# Swaps in a nanobody against the bacterial UPF0102 protein DRP50_02885

Target sequence: MERNTSSKGKKAEDIAVRYLKSKGYKILDRNYRRRFGEIDVIAVRKKILVFIEVKYRKDTKWGYPFEAVDSDKIRKMELTANAYISNHTLRVKGYRFDVISIIGDESITHMRDVYR

Starting nanobody, numbered sequentially along the chain: QVQLVESGGGLVQAGGSLRLSCAASGSTVSNLIVGWYRQAPGKQRELVAVIVRSRFTYYADSVEGRSTISSDNAKNTVYLQLSSLKPEDTAVYYCNAELLGAPSLSDEDDYWGQGTQVTVSS

In silico complex, binder last:
């Protein structure tokens, strides 16, 4: 918890949240944590529930694709998302996982529907 | 407030099976996220399996395909069935519970049992 509040990490998350709001997302929760996983931002738009990982990068080497699919990481993220859904009454058509990358506090890349 | 009591550990030969039990009190298991963790001598505690709301499950790669986590709501108990046991499975196994209705986990917001020893001989 405290380690996730470094000034750069919190700044990146705040930038991501402002970006999401500007694109019509409603923010439902931030830093949703369980023993086995954490989701940085949870939002909804067009009746789709979106679980978002926010990444901060200092340089321009962010163009690499996602790492090869790690089935363990995906299963843990699914478990964490299902824990959230199980404790909330939500009128949504489905859910997805997104990544938002922030580079130098200026460049934002929003990768939608990752880990499918 | 939530209390967990593990049982079912013991000595077993490689290739054998055990069923570990985690009896909960203070909350129903359907309101808990229940996980099994293990710690071998000299190693860090590691996640083995999780069940959420008696439905959604997770298994670590090391036990995938040879373990089953389940719940019995009437007995308020979560089980971890281990089969095809290997000497590498030797560890103290701990039951953990998180309240499903709590907001984000903070330090000290979960509950641990006392642990049960599993020893797999070759």
């Amino acid at each position: 918890m405290e380690r996730n509040t470094s000034s750069k990490g919190k700044k990146a998350e705040d930038i991501a949240v402002r970006y999401l709001k500007s694109k019509g997302y409603k923010i439902l929760d931030r830093n949703y944590r369980r023993r086995f996983g954490e989701i940085d931002v949870i939002a909804v738009r067009k009746k789709i529930l979106v679980f978002i990982e926010v990444k901060y990068r200092k340089d321009t080497k962010w163009g690499y694709p996602f790492e090869a699919v790690d089935s363990d990481k995906i299963r843990k993220m699914e478990l964490t998302a299902n824990a959230y859904i199980s404790n909330h009454t939500l009128r949504v058509k489905g859910y997805r996982f997104d990544v938002i990358s922030i580079i130098g506090d200026e460049s934002i890349t929003h990768m939608r529907d990752v880990y499918r | 407030q939530v209390q967990l009591v593990e049982s079912g550990g013991g000595l077993v030969q490689a290739g054998g099976s055990l069923r570990l039990s985690c009896a909960a009190s203070g909350s129903t298991v359907s309101n808990l996220i229940v996980g099994w963790y293990r710690q071998a001598p000299g190693k860090q505690r590691e996640l083995v399996a999780v069940i959420v709301r008696s439905r959604f499950t997770y298994y670590a790669d090391s036990v995938e395909g040879r373990s089953t986590i389940s719940s019995d709501n009437a007995k308020n108990t979560v089980y971890l069935q281990l089969s095809s046991l290997k000497p590498e499975d030797t560890a103290v196994y701990y039951c953990n519970a998180e309240l499903l209705g709590a907001p984000s986990l903070s330090d000290e917001d979960d509950y641990w049992g006392q642990g049960t020893q599993v020893t797999v001989s070759s």

All structures and changes in binding described here were computed, not measured.

## G101K and D110G

The mutant carrying G101K and D110G, both in CDR3, ranked about level with the starting design. Asp110 had formed a salt bridge with target Arg35; glycine gave this up, and binder Glu98 also stopped packing against that arginine. Lys101, like the glycine before it, only grazed the target. The salt bridge therefore seemed dispensable, at least in this pairing. Neither swap was kept.

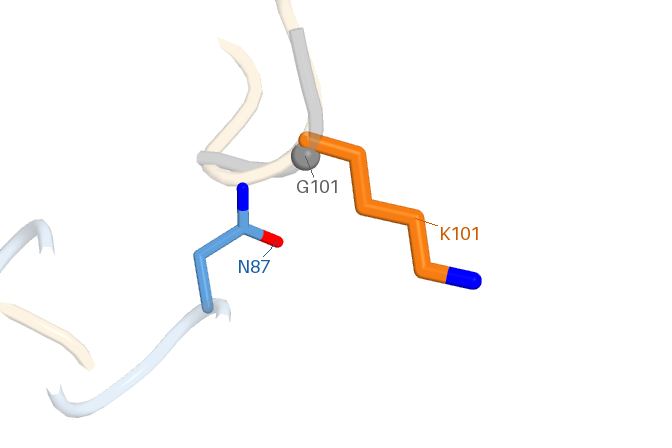
G101K near target Asn87, with the old side chain in gray, the new one in orange and target residues in blue. Here and below, any dashes link polar atoms that lie close in one sampled model; only those that persist from model to model count as bonds in the text.

## L99P

L99P in CDR3 left predicted binding essentially unchanged. Leu99 had hydrogen-bonded to target Arg34 through its backbone, and proline preserved the bond, suggesting that the main chain mattered more here than the leucine side chain. The starting design remained the best design so far.

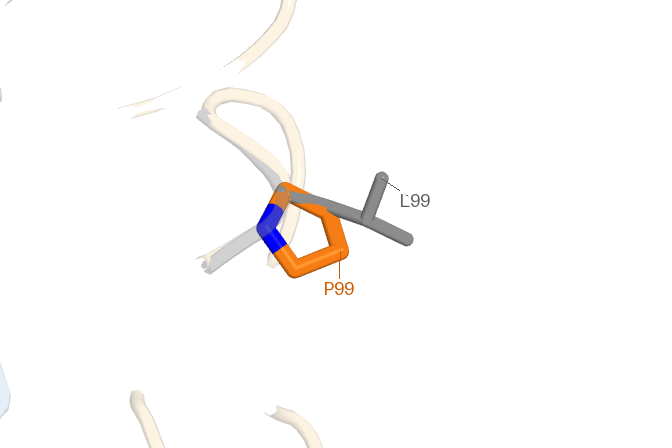
L99P, with no target residue near enough to be drawn.

## V50P and E98P

Together, V50P in CDR2 and E98P in CDR3 were predicted to destabilize the complex severely. Val50 had packed against target Phe36 and Leu79, while Glu98 had formed a salt bridge with target Arg34 and a hydrogen bond to the backbone of Arg35. The mutant could not be placed reliably on the target and was dropped. Lost charge pairing or backbone strain from either proline could have been responsible.

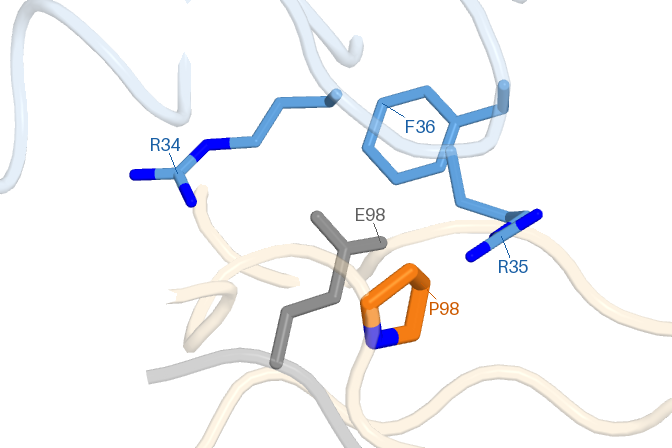
E98P laid onto the earlier design's pose, with target Arg34, Arg35 and Phe36.

## Y58W

With Y58W in CDR2, predicted binding was far weaker. Tyr58 had lain against Asp72, Arg75, Lys76 and Leu79 on a target helix and hydrogen-bonded to Asp72. No dependable pose emerged for the mutant, which was discarded. Tryptophan is bulkier and lacks the hydroxyl, so the site probably required tyrosine's particular shape and polar tip, beyond mere aromatic character.

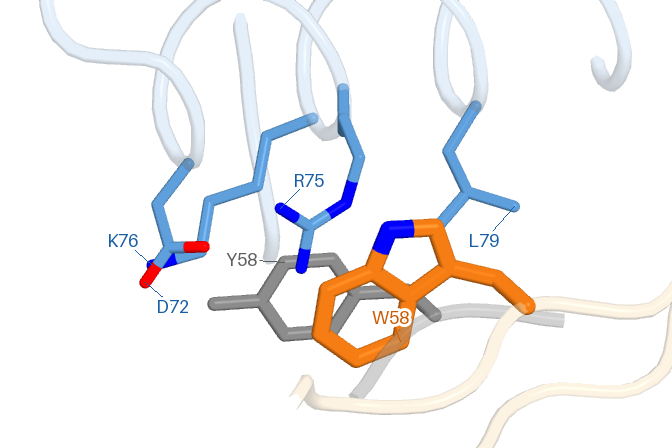
Y58W beside target Asp72, Arg75, Lys76 and Leu79.

## E98R

The E98R mutant ranked far worse than the best design so far. Its placement on the target was too uncertain to assign contacts. The swap put a positive charge where CDR3 glutamate had paired with target Arg34 and packed against Arg35, so attraction had plausibly turned into repulsion. Glu98 was retained.

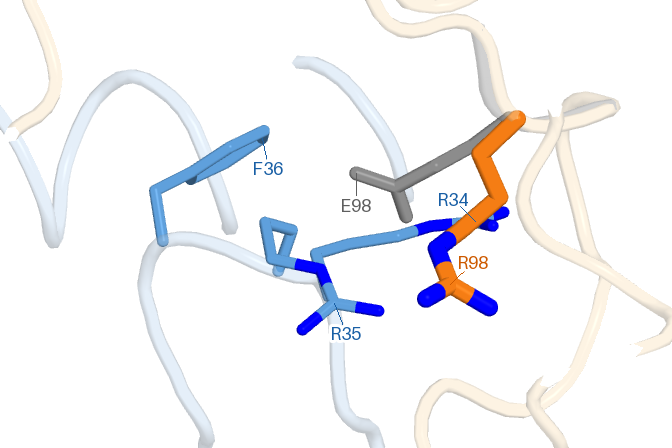
E98R superimposed on the earlier design's pose, near target Arg34, Arg35 and Phe36.

## A102L and L105V

The CDR3 swaps A102L and L105V had little net effect on the prediction. Leu102 made a backbone hydrogen bond to target Arg34, which alanine had only brushed. Leu105 had packed against target Arg33, whereas valine bonded to it backbone to backbone and packed against Arg34. Binder Ser104 lost its packing against target Tyr32. The loop appeared able to rearrange along this strand without benefit, and the pair was not adopted.

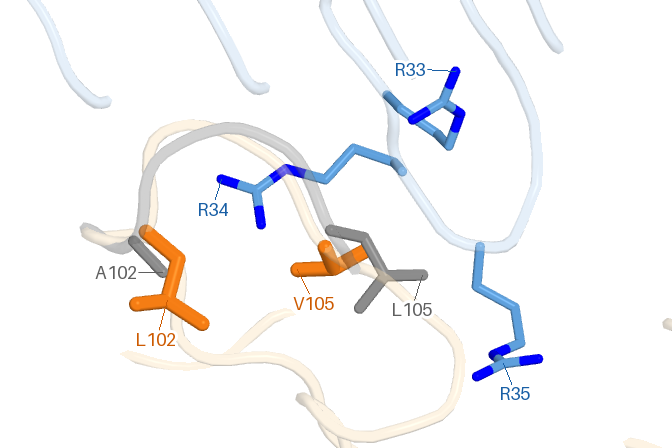
L105V and A102L alongside target Arg33, Arg34 and Arg35.

## L105M

L105M alone was predicted to bind about as tightly as the starting design. Methionine kept no consistent contact with the target, so leucine's packing against target Arg33 had apparently contributed little. The swap was not carried forward.

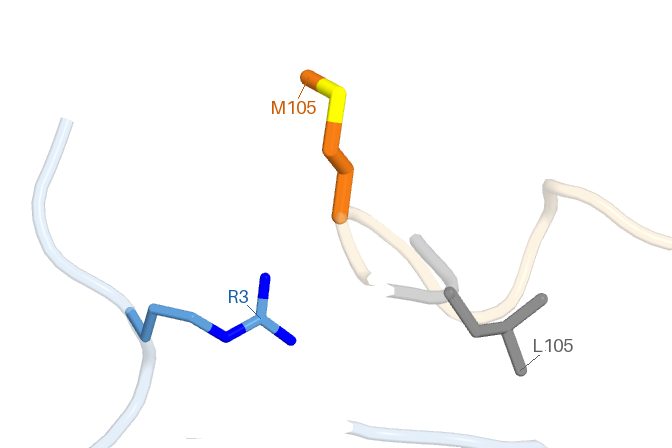
L105M near target Arg3, with the old binder laid onto the new pose.

## V50E and L105F

A mutant combining V50E and L105F came out far behind in the prediction. It had no trustworthy pose and was set aside. Glutamate introduced a charge where Val50 had met the hydrophobic target residues Phe36 and Leu79, a likely penalty, although this mutant could not separate that effect from the one at position 105.

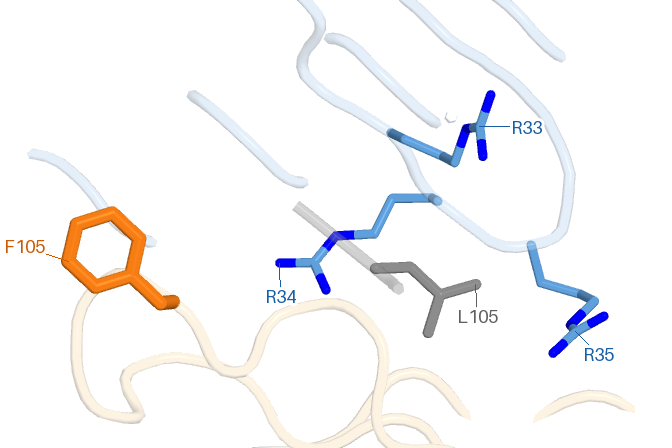
L105F placed on the earlier design's pose, with target Arg33, Arg34 and Arg35.

## L100I

L100I in CDR3 ranked neither better nor worse. Like leucine, isoleucine packed against Ala83 and Asn87 on the target helix and made a backbone hydrogen bond to target Arg34. It added a backbone bond to Asn87, while binder Leu99 lost its bond to Arg34. Either aliphatic shape seemed to fit, and Leu100 stayed.

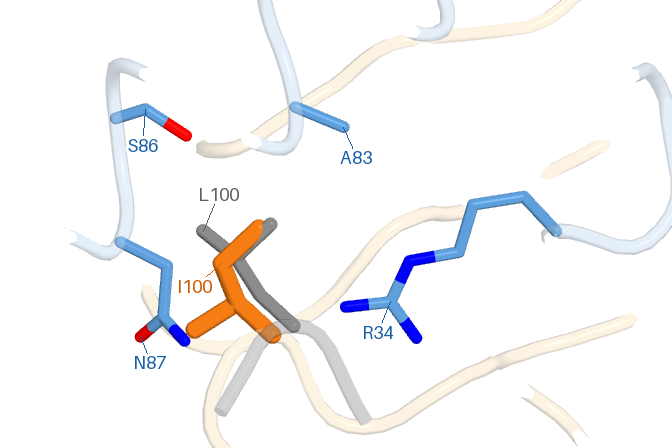
L100I among target Arg34, Ala83, Ser86 and Asn87.

## V52I and Y58I

Predicted binding became much weaker when V52I and Y58I were combined in CDR2. Val52 had packed against target Leu79 and Ala83, and isoleucine was a modest enlargement. At position 58, it removed both the ring and the hydroxyl available to target Asp72. That seemed the more disruptive swap, but without a reliable pose the cause stayed uncertain. Both were left out.

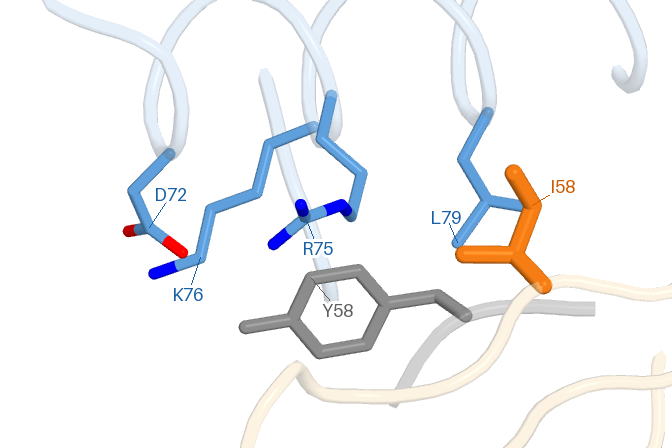
Y58I facing target Asp72, Arg75, Lys76 and Leu79.

## R53K

R53K in CDR2 was predicted to stabilize the complex. Lysine kept the positive charge and the hydrogen bond that arginine had made to the backbone of target Ser86; elsewhere, binder Ser104 stopped packing against target Tyr32. These contacts did not explain the gain. The mutant became the best design so far.

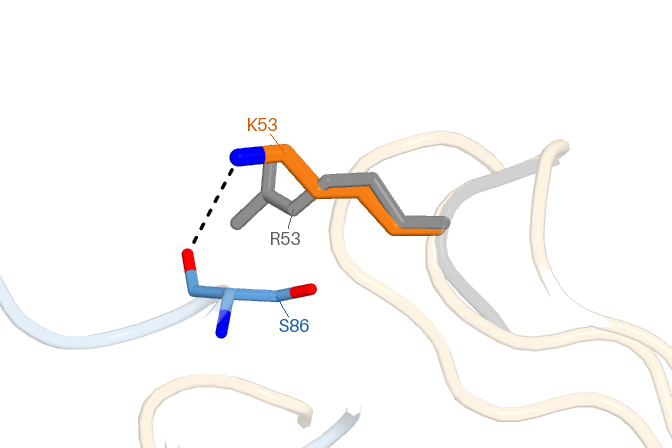
R53K next to target Ser86.

## V52I and L105F

Added to the R53K design, V52I and L105F were predicted to tighten binding. Ile52 packed against target Leu79 and Ala83 as valine had, perhaps filling the space more fully. In the R53K model, Leu105 had bonded backbone to backbone with target Arg33 and packed against Arg34 and Arg35. Phenylalanine kept these contacts and also packed against Arg33, while binder Glu98 lost its packing against Arg34.

An aromatic ring can lie favorably along arginine side chains, but neither swap was tested alone, so the credit could not be divided. Both were carried into the new best design so far. Their acceptance here also pointed to Y58I and V50E as the likelier causes of the earlier losses.

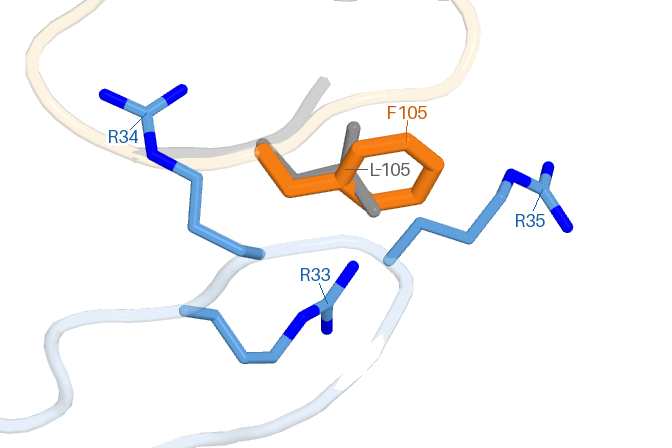
L105F beside target Arg33, Arg34 and Arg35.

## F56M and Y58I

The CDR2 pair F56M and Y58I ranked far worse than the best design so far. The mutant gave no credible pose and was rejected. Phe56 had packed against target Asn82, and Tyr58 against the stretch of helix from Asp72 to Leu79. Losing the tyrosine may have been enough, leaving the effect of methionine unknown.

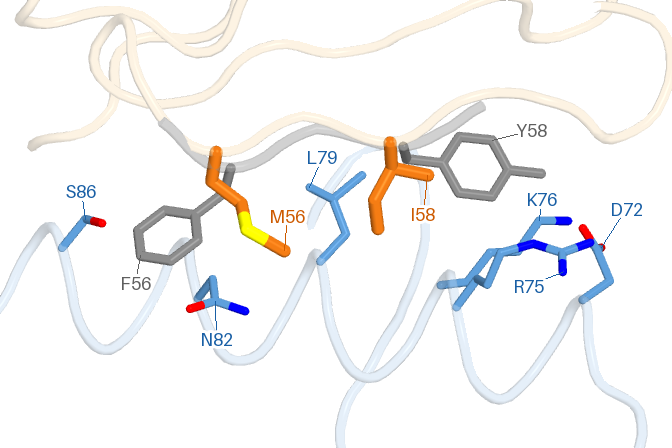
Y58I and F56M with target Asp72, Arg75, Lys76, Leu79, Asn82 and Ser86.

## G101S

G101S made no appreciable difference to predicted binding. Serine, like glycine, made only glancing contact with target Asn87. As with the earlier lysine, this suggested that CDR3 position 101 lay at the edge of the interface. Glycine was kept.

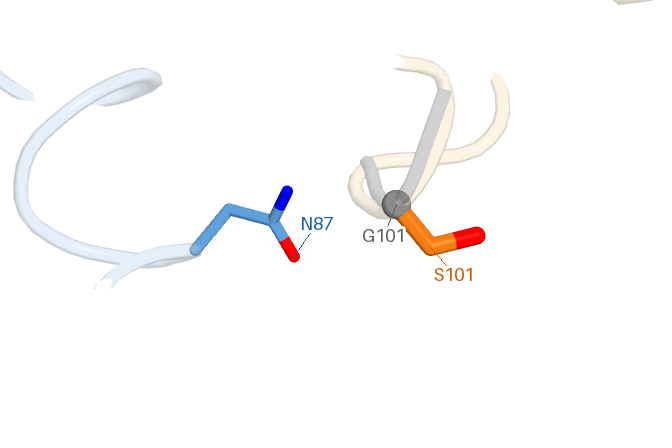
G101S near target Asn87.

## V50D and F105Q

The mutant with V50D and F105Q was predicted to bind far more weakly. Its pose could not be established, and neither swap was retained. Aspartate brought a charge to the hydrophobic site at target Phe36 and Leu79, while glutamine removed the ring lying along target Arg33 to Arg35. Every replacement of Val50 had accompanied a large loss, though always with a second swap present.

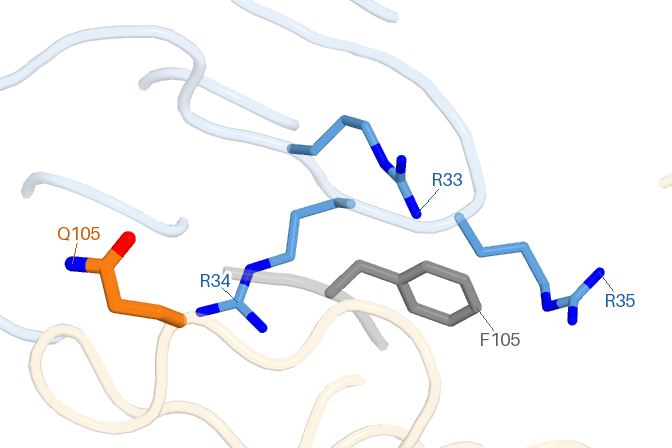
F105Q overlaid on the earlier design's pose, with target Arg33, Arg34 and Arg35.

## N96S and E98L

N96S and E98L, both in CDR3, came out behind in the prediction. Position 96 only skimmed target Arg35 with either side chain. Leu98 packed against target Arg34 but could make neither glutamate's salt bridge to it nor the hydrogen bond to the Arg35 backbone.

Contacts shifted elsewhere too. Binder Ile52 gained packing against target Asn82, and Phe56 against Glu78 and Leu79, while binder Ile33, Val50 and Tyr58 lost packing against target Arg34, Phe36 and Asp72, respectively. Removal of the acid was the probable cause, consistent with the larger loss on reversing its charge. The pair was not kept.

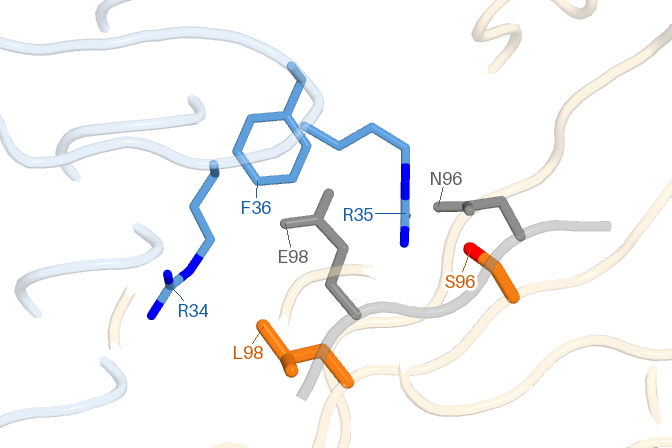
E98L and N96S with target Arg34, Arg35 and Phe36.

## I33W and L99Y

Introducing I33W in CDR1 and L99Y in CDR3 was predicted to destabilize the complex greatly. Binder Ile33 had packed against target Arg34 and Phe36, and Leu99 had bonded to Arg34 through its backbone. The larger aromatic side chains may have crowded this region, but no reliable pose was available to show whether either did. Both swaps were dropped.

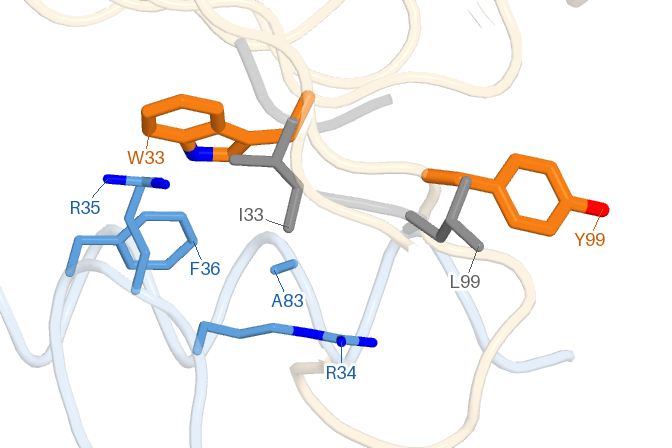
I33W and L99Y near target Arg34, Arg35, Phe36 and Ala83.

## Y58I and E108D

With Y58I and E108D, the mutant fell far behind the best design so far in the prediction. Ile58 still packed against target Arg75, Lys76 and Leu79 but lost both the packing and the hydrogen bond to Asp72. Neighboring Tyr59 lost its backbone bond to target Arg75. New hydrogen bonds from binder Lys53 and Ser104 to the backbones of target Ser86 and Asn31 evidently did not compensate. CDR3 position 108 had no persistent target contact with either acid, making Y58I the likely cause. Neither swap was adopted.

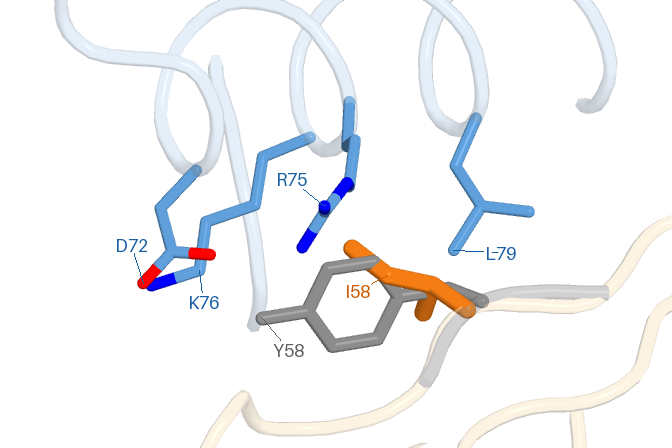
Y58I against target Asp72, Arg75, Lys76 and Leu79.

## The final design and what the target favors

The best design overall carried V52I, R53K and L105F. It ranked far better than the starting design, and its interface was predicted with moderate confidence.

Final sequence: QVQLVESGGGLVQAGGSLRLSCAASGSTVSNLIVGWYRQAPGKQRELVAVIIKSRFTYYADSVEGRSTISSDNAKNTVYLQLSSLKPEDTAVYYCNAELLGAPSFSDEDDYWGQGTQVTVSS

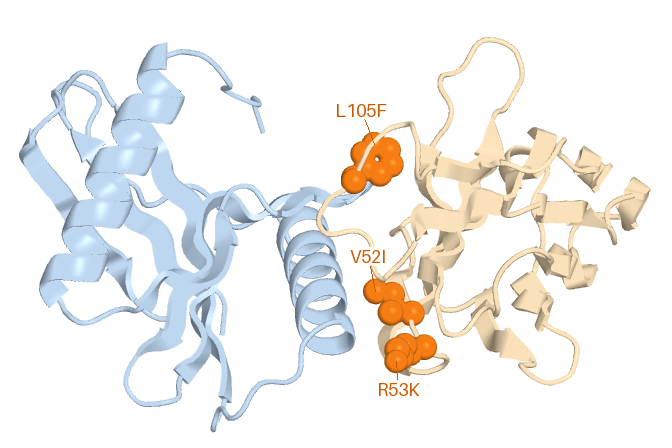
The final complex, with the target in pale blue, the binder in pale orange and side chains that differ from the start as orange spheres.

On the target helix, the predictions favored tyrosine at binder position 58, packing along Asp72 to Leu79 and hydrogen-bonding to Asp72. They also supported compact hydrophobic residues: valine at 50 against target Phe36 and Leu79, valine or isoleucine at 52 against Leu79 and Ala83, and leucine or isoleucine at 100 against Ala83 and Asn87. Lysine was preferred to arginine at 53, beside target Ser86, for reasons the contacts left open.

Along target Arg33 to Arg35, the predictions favored glutamate at binder position 98 and a CDR3 backbone able to hydrogen-bond to the strand. Phenylalanine at 105 suited these arginines, though its gain was seen only together with Ile52. Position 101 accepted both small and long side chains.

The predictions argued most clearly against tryptophan at 58 and a positive charge at 98. From paired swaps, and so less certainly, they also disfavored isoleucine at 58, leucine or proline at 98, an acid or proline at 50, and large aromatics at 33 and 99 together.